User: The target is creatininase from Halobacteria.

Target sequence: MEHHWVGEPAVSWAAMTYANVLDVAERDGSILVVPTGSLEQHGFHLPTATDSILVNAVAQEGATRTSETVPVVVTPPIWTGRSPHHLSLGGTVSLDTRGLLETLRQVAETALRNGFDALVFLNGHGGNASVVTDAVSEVGTAHPSVEVLGLTYFSLAADVVDGIRDSPTGGVSHGGEFETSLMLHVCPELVREDRITGTRRDEPYDAARQDLFVDGPLAVHREFDEYSDSGAVGDPEQASDSKGRELYDHIAANLGDLLTVIHDQNEARSN

Starting minibinder sequence: SERREEFREKLEELLERARDAGIDPARRASLTSALQELFDLASTGKLDEFYELYNEVFRSGDISLAEARAFRKAARRFLY

Co-folded model of the target and the binder:
Amino acid sequence: MEHHWVGEPAVSWAAMTYANVLDVAERDGSILVVPTGSLEQHGFHLPTATDSILVNAVAQEGATRTSETVPVVVTPPIWTGRSPHHLSLGGTVSLDTRGLLETLRQVAETALRNGFDALVFLNGHGGNASVVTDAVSEVGTAHPSVEVLGLTYFSLAADVVDGIRDSPTGGVSHGGEFETSLMLHVCPELVREDRITGTRRDEPYDAARQDLFVDGPLAVHREFDEYSDSGAVGDPEQASDSKGRELYDHIAANLGDLLTVIHDQNEARSN
Amino acid sequence: SERREEFREKLEELLERARDAGIDPARRASLTSALQELFDLASTGKLDEFYELYNEVFRSGDISLAEARAFRKAARRFLY
Repeated sequence: MEHHWVGEPAVSWAAMTYANVLDVAERDGSILVVPTGSLEQHGFHLPTATDSILVNAVAQEGATRTSETVPVVVTPPIWTGRSPHHLSLGGTVSLDTRGLLETLRQVAETALRNGFDALVFLNGHGGNASVVTDAVSEVGTAHPSVEVLGLTYFSLAADVVDGIRDSPTGGVSHGGEFETSLMLHVCPELVREDRITGTRRDEPYDAARQDLFVDGPLAVHREFDEYSDSGAVGDPEQASDSKGRELYDHIAANLGDLLTVIHDQNEARSN
Repeated sequence: SERREEFREKLEELLERARDAGIDPARRASLTSALQELFDLASTGKLDEFYELYNEVFRSGDISLAEARAFRKAARRFLY
């Protein structure tokens, strides 16, 4: 099996001709989806492109599920992000905050000339989240006729994750049960199952983020070698391809539903 | 060209709607000048100047969001 960042011509910019992109963009309530990932360490068992692979897969599947009625185009993922907290373990490429913001801004600036009514920054990496929020504000301010939105893809699993996960809080932080399960479903050939290991997060501040699904008001900076010798934080041994399929299908369905709502709102506002 | 004429028709539609909406005469004159300049910028390929003025015009609030999006899309077809 091949895992293609290019994707399929139904929704993927990279698989379309330029005329196909323009035809989609000119439709009322048209949506551009810009996935953003990383190239960073994910423990011994997951590839460094895990965030980019997963956000791209979610973007393409979610868009495909609604593309018969929603005019939507998905760009290739922006494959590098803001990952300074992973640099100490190596195998990591990072933009700084300003570099990522400028990258997102320039991609949006040129892509929106094609005529899209809405843009969604779809984030795949926790370290990007604040920059994506700023990009939404900056691009939206600069383009008052375009609806500019953003979200982090794994938040679309928040309502089901407790029913699917076996690990306690801290088990899904980085290369843990959640990402490993998704990768076992999306791209199992890149998972080194004989190397699966992780260390559950030991965060002493209750007010701080505890894992992907338990946030908090206290920002804490730590290099990930402080949490884990392998760089994976959580319980990846709890992962399975059946959990990954369940999470993936739910996330993709929720993204498709969200894109439909965005389209309906922006089609109505174009009339 | 056909695309040029479609863009001119959209510009004329915006001016007609501004007149019918009773926008203040001084503001209508400013809008007319800005839309004519947008047509000239598009016709001469000055894309950066075109999008800067386009965003400024729609920030003014004299053109509805629907009109702004239709105008941008007509301009895009002409520019490309």

All structures and binding outcomes here are computed, not measured.

The first candidate is Asp48Glu/Leu65Asn. In the binder, Asp48 on helix 3 forms a salt bridge with target Arg113, and Leu65 on helix 4 rests against target Ser145 and Arg269. How does it fare?

Advisor: It comes out far behind the starting design in the prediction, with no reliable placement on the target. Either mutation could be responsible, and neither is kept.

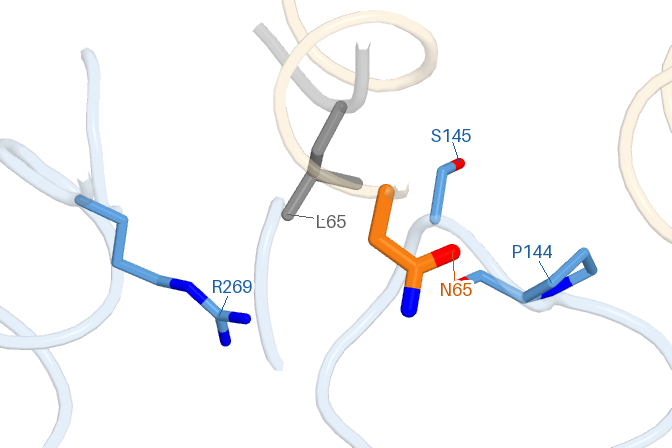
Leu65Asn near target Pro144, Ser145 and Arg269, with the old side chain gray, the new one orange and target residues blue. Only one of the repeated predictions is pictured each time, with dashes for its possible hydrogen bonds; only those that persist from model to model count as bonds in the text.

User: What about Leu65Gly alone, removing the side chain that meets target Ser145 and Arg269?

Advisor: By the model, it is much less likely to bind, and its position on the target is uncertain. Glycine offers no side chain for packing and may also loosen the helix.

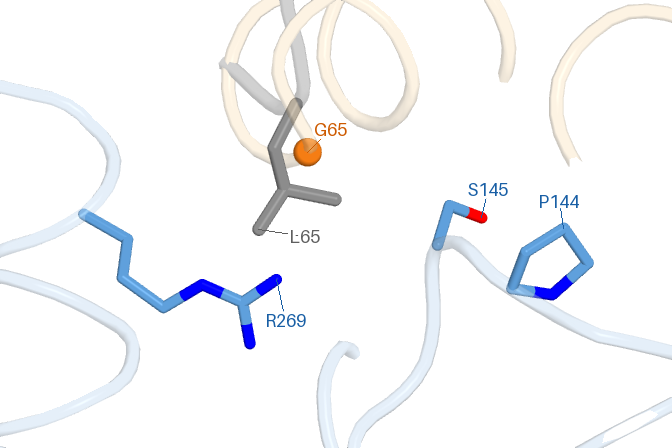
Leu65Gly beside target Pro144, Ser145 and Arg269.

User: And Leu65Glu, putting an acid where leucine touches target Arg269?

Advisor: This falls far behind in the prediction too, again without a dependable docking arrangement. Glutamate could in principle pair with arginine, but the site seems to need leucine's nonpolar bulk. The starting design remains the incumbent.

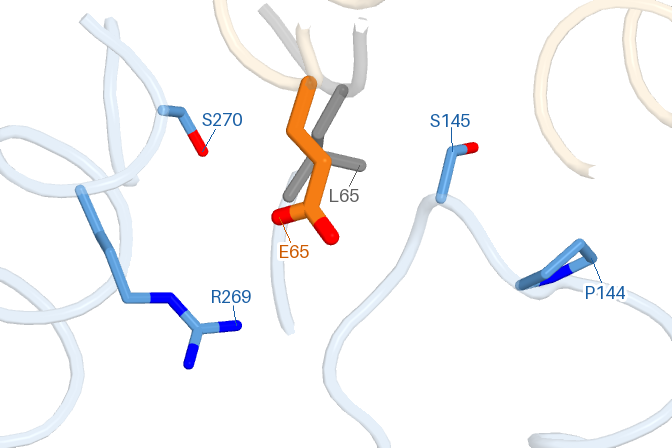
Leu65Glu with target Ser145, Arg269 and Ser270.

User: Next is Arg76Ile, on helix 4. The arginine lies against target Leu22 and Asn114 and forms a salt bridge with Glu26.

Advisor: The prediction puts it far ahead, making it the incumbent. Ile76 retains only the Asn114 contact, but binder Tyr80 now settles on target Leu22, and binder Tyr51 hydrogen-bonds to the backbone of target Arg113. A compact hydrophobic side chain probably lets its neighbors fit more closely.

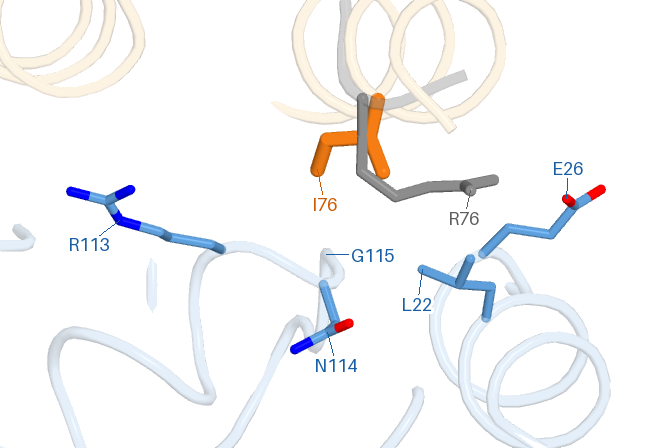
Arg76Ile among target Leu22, Glu26 and Asn114.

User: How about Arg69His? This helix 4 arginine pairs with and leans on target Asp117. It hydrogen-bonds to the backbones of Asp117, Ser145 and Asn266 and the side chains of Asn266 and Ser270, though it sits near the target's positive Arg269.

Advisor: It comes out behind in the prediction, so Arg69 stays. Histidine still reaches target Asp117, Ser145 and Ser270, and binder Leu47 gains contact with target Arg113, but the salt bridge and the bonds to Asn266 disappear. Arginine's reach and charge appear to outweigh any repulsion from Arg269.

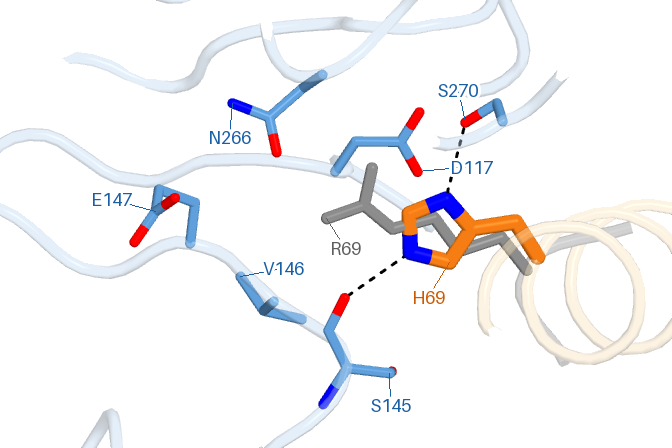
Arg69His with target Asp117, Ser145, Asn266 and Ser270.

User: What does Arg72Trp do? Also on helix 4, Arg72 touches target Gly115, hydrogen-bonds to the backbones of Gly115 and Phe116, and forms a salt bridge with Asp117.

Advisor: The model rates it less likely to bind than the incumbent. Tryptophan gives up those contacts and lies against target Arg113 instead. Its large, rigid ring may fit poorly beside this target loop.

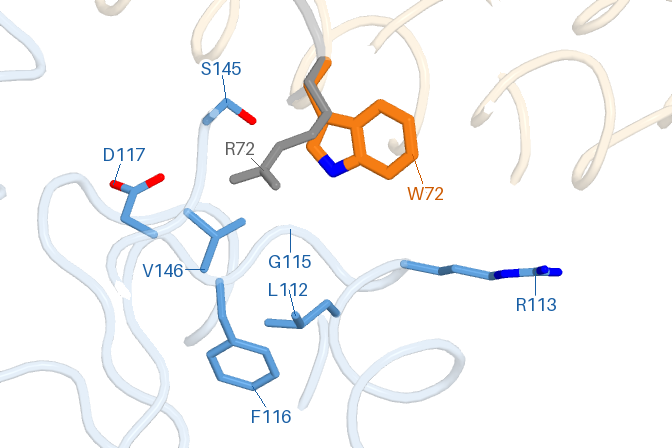
Arg72Trp near target Arg113, Gly115, Phe116 and Asp117.

User: And Arg72Ile, replacing the same loop-contacting arginine?

Advisor: It comes out about level in the prediction and is not adopted. Ile72 makes no lasting target contact, and binder Asn55 loses its bond to the backbone of target Ala142. Arginine's contacts here seem dispensable, suggesting that tryptophan's problem is its bulk.

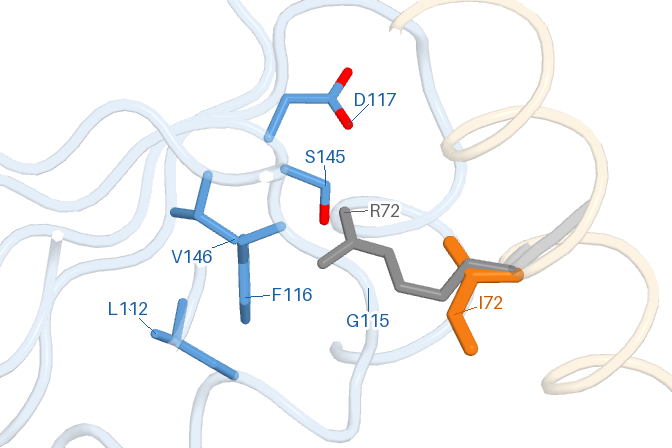
Arg72Ile beside target Gly115, Phe116 and Asp117.

User: On helix 3, Arg59 hydrogen-bonds to the backbone of target Thr141 and rests on Pro144. What happens with Arg59Ile?

Advisor: The candidate trails the incumbent in the prediction. Isoleucine preserves the Pro144 contact, but its side chain cannot donate a hydrogen bond, which plausibly accounts for the setback.

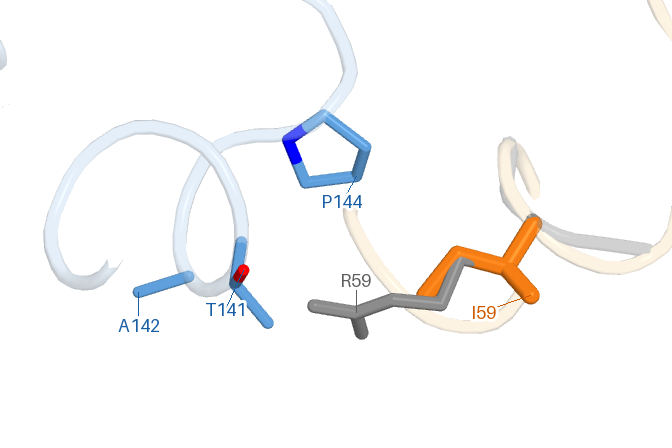
Arg59Ile with target Thr141, Ala142 and Pro144.

User: Next is Tyr51Phe, on helix 3. The tyrosine lies against target Arg113 and hydrogen-bonds to its backbone.

Advisor: By the model, this one is more likely to bind, and it becomes the incumbent. Phe51 still covers Arg113, so the ring seems to matter more than the hydroxyl. Elsewhere, binder Asn55 loses its bond to target Ala142, and binder Phe58 leaves target Pro144 and Ser145. The contacts alone don't explain the gain.

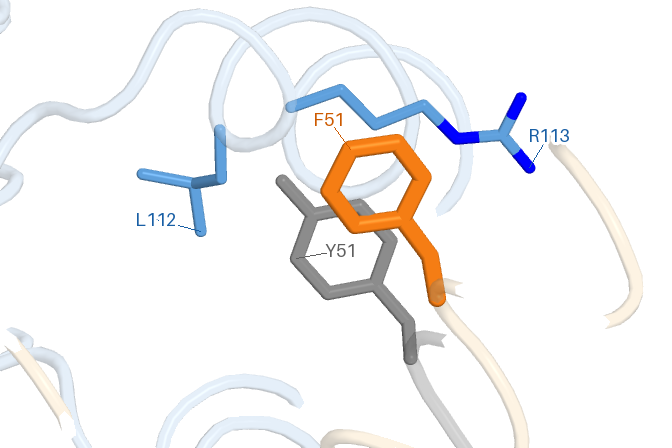
Tyr51Phe beside target Leu112 and Arg113.

User: What about Arg72Asp, reversing the charge that faces target Gly115, Phe116 and Asp117?

Advisor: It lands far behind in the prediction. Asp72 only grazes target Gly115, while binder Tyr54 and Arg59 lose their packing against target Ser145 and Pro144, respectively. Since neutral isoleucine is tolerated, repulsion from target Asp117 is a likely cause.

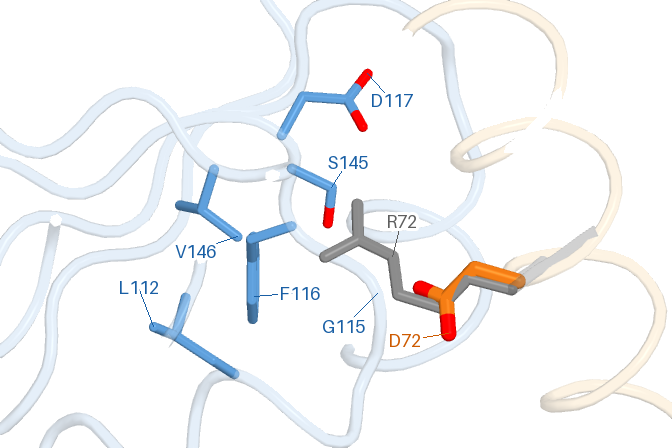
Arg72Asp near target Gly115, Phe116 and Asp117.

User: And Arg59Leu? In the incumbent, Arg59 bonds to the backbones of target Thr141 and Ala142 and touches Pro144.

Advisor: Binding is less likely, by the model, so Arg59 stays. Like isoleucine, leucine keeps only the Pro144 contact. Both results suggest that this position benefits from a long hydrogen-bond donor.

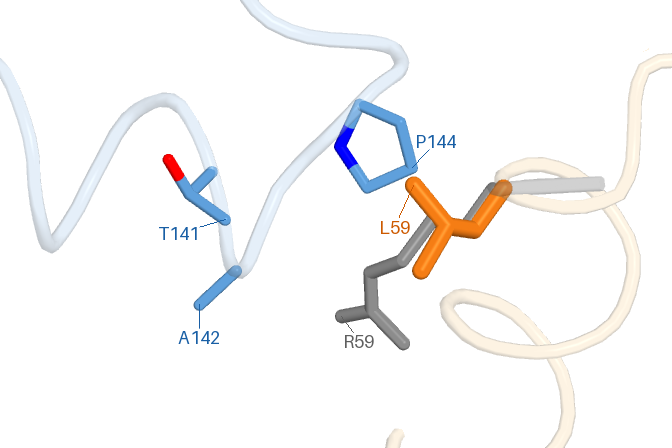
Arg59Leu with target Thr141, Ala142 and Pro144.

User: How does Val57Thr/Leu79Met do? Neither Val57 on helix 3 nor Leu79 on helix 4 consistently touches the target.

Advisor: The pair comes out ahead in the prediction, and both mutations enter the incumbent. Neither new residue engages the target, and binder Arg59 loses its bond to target Ala142, so the contacts offer no explanation. The effect may lie within the binder, and neither mutation can be credited alone.

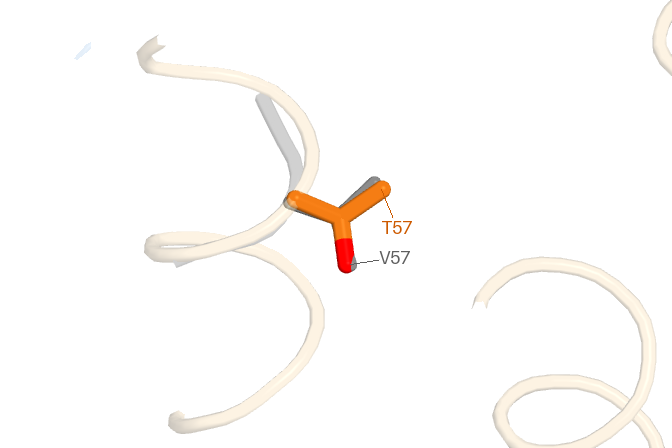
Val57Thr, with no target residue close enough to be drawn.

User: What about Ala18Val, at a helix 1 position with no regular target contact?

Advisor: The prediction is essentially unchanged, and Ala18 stays. Valine also remains clear of the target, and the extra bulk seems tolerated.

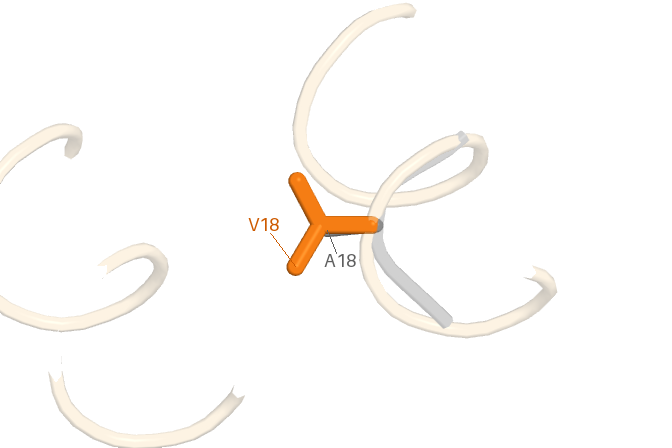
Ala18Val, with no target residue near enough to show.

User: Next is Leu65Ala, shortening the side chain that rests on target Ser145 and Arg269.

Advisor: The model finds it far less likely to bind. Alanine just brushes Ser145. Binder Arg69 and Lys73 gain contacts with target Asn266 and Gly115, respectively, but the binder loses its links from Arg59 to target Thr141, Ala66 to Asn271, and Arg69 to Ser270. Alanine suits helices, so the missing nonpolar bulk is probably the trouble, consistent with the other replacements here.

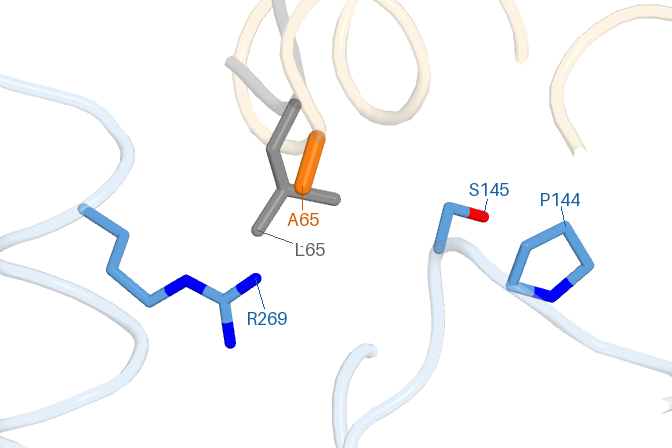
Leu65Ala near target Pro144, Ser145 and Arg269.

User: And Ile23Leu, at a binder loop position that has no steady hold on the target?

Advisor: It roughly ties with the incumbent in the prediction and is not kept. Leucine is chemically similar and makes no lasting target contact either.

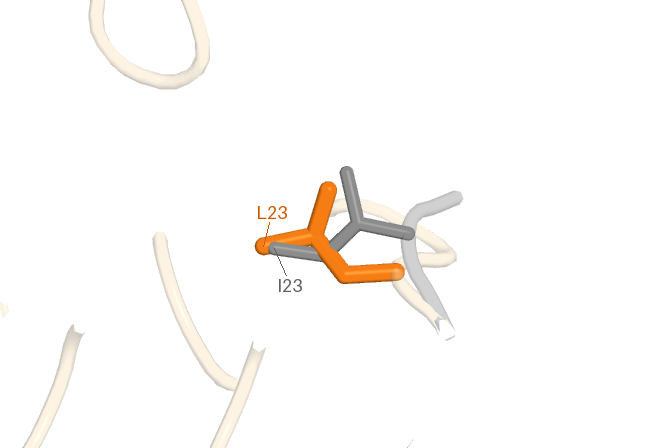
Ile23Leu, with no target residue within drawing range.

User: What happens with Asn55His? This helix 3 asparagine sits against target Pro144.

Advisor: It comes out well behind in the prediction, a large drop, so Asn55 remains. Histidine shifts to target His143, while binder Arg72 trades its packing on target Gly115 for a hydrogen bond to Ser145. The larger ring may disturb how the binder sits along this loop.

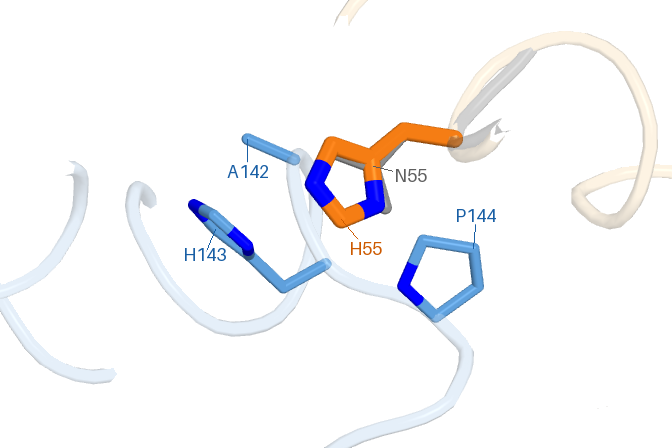
Asn55His with target Ala142, His143 and Pro144.

User: How about Arg17Glu, on helix 1, where the arginine has no stable target contact?

Advisor: By the model, it is about as likely to bind, and the incumbent stands. Glu17 stays off the target, which probably explains why reversing the charge matters little. Binder Lys73 gains a bond to the backbone of target Gly115, without evident benefit.

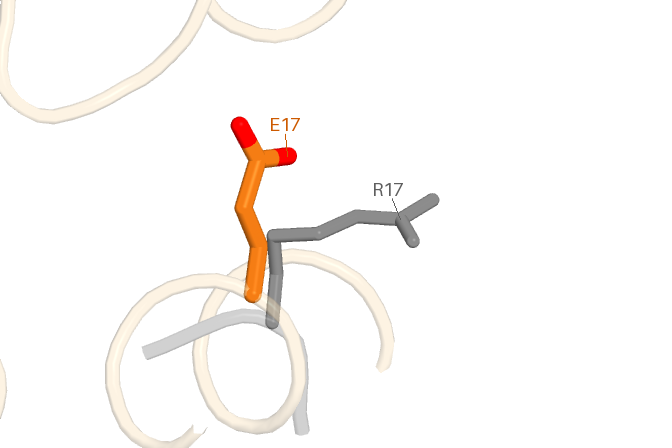
Arg17Glu, with no target residue nearby to draw.

User: Which design is best overall?

Advisor: The incumbent carrying Tyr51Phe/Val57Thr/Arg76Ile/Leu79Met comes out far ahead of the start in the prediction, with a confidently modelled interface.

Final sequence: SERREEFREKLEELLERARDAGIDPARRASLTSALQELFDLASTGKLDEFFELYNETFRSGDISLAEARAFRKAAIRFMY

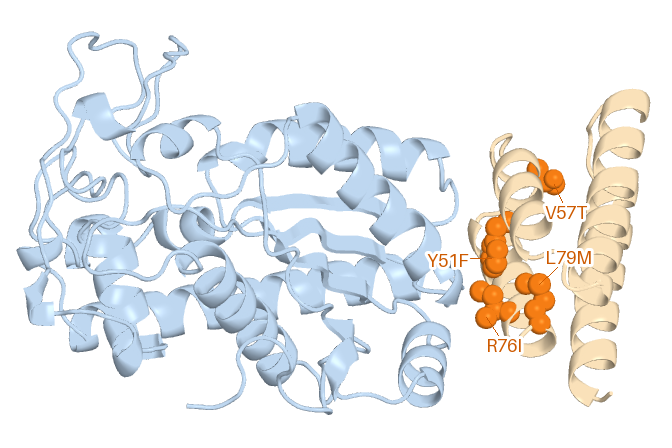
The whole final complex, with the target pale blue, the binder pale orange and side chains that differ from the start as orange spheres.

User: What does this target want from a binder?

Advisor: The predictions favor an interface carried by binder helices 3 and 4. On helix 4, they favor leucine at 65 against target Ser145 and Arg269, arginine at 69 linking target Asp117, Ser145, Asn266 and Ser270, and a compact hydrophobic residue at 76 against target Asn114, with binder Tyr80 on target Leu22. Binder Lys73 and Arg77 meet the target's acidic Glu26, Asp28 and Asp117, though no candidate tests them.

On helix 3, they favor phenylalanine at 51 over target Arg113, asparagine at 55 against target Pro144, and arginine at 59 reaching the backbone of target Thr141. Binder Asp48 pairs with target Arg113 and binder Tyr54 bonds to target Ser145, but their individual worth is unresolved.

The predictions argue against small or polar residues at binder position 65, histidine at 55 or 69, and purely aliphatic side chains at 59. Position 72 accepts arginine or isoleucine, but tryptophan and especially a negative charge near target Asp117 are best avoided.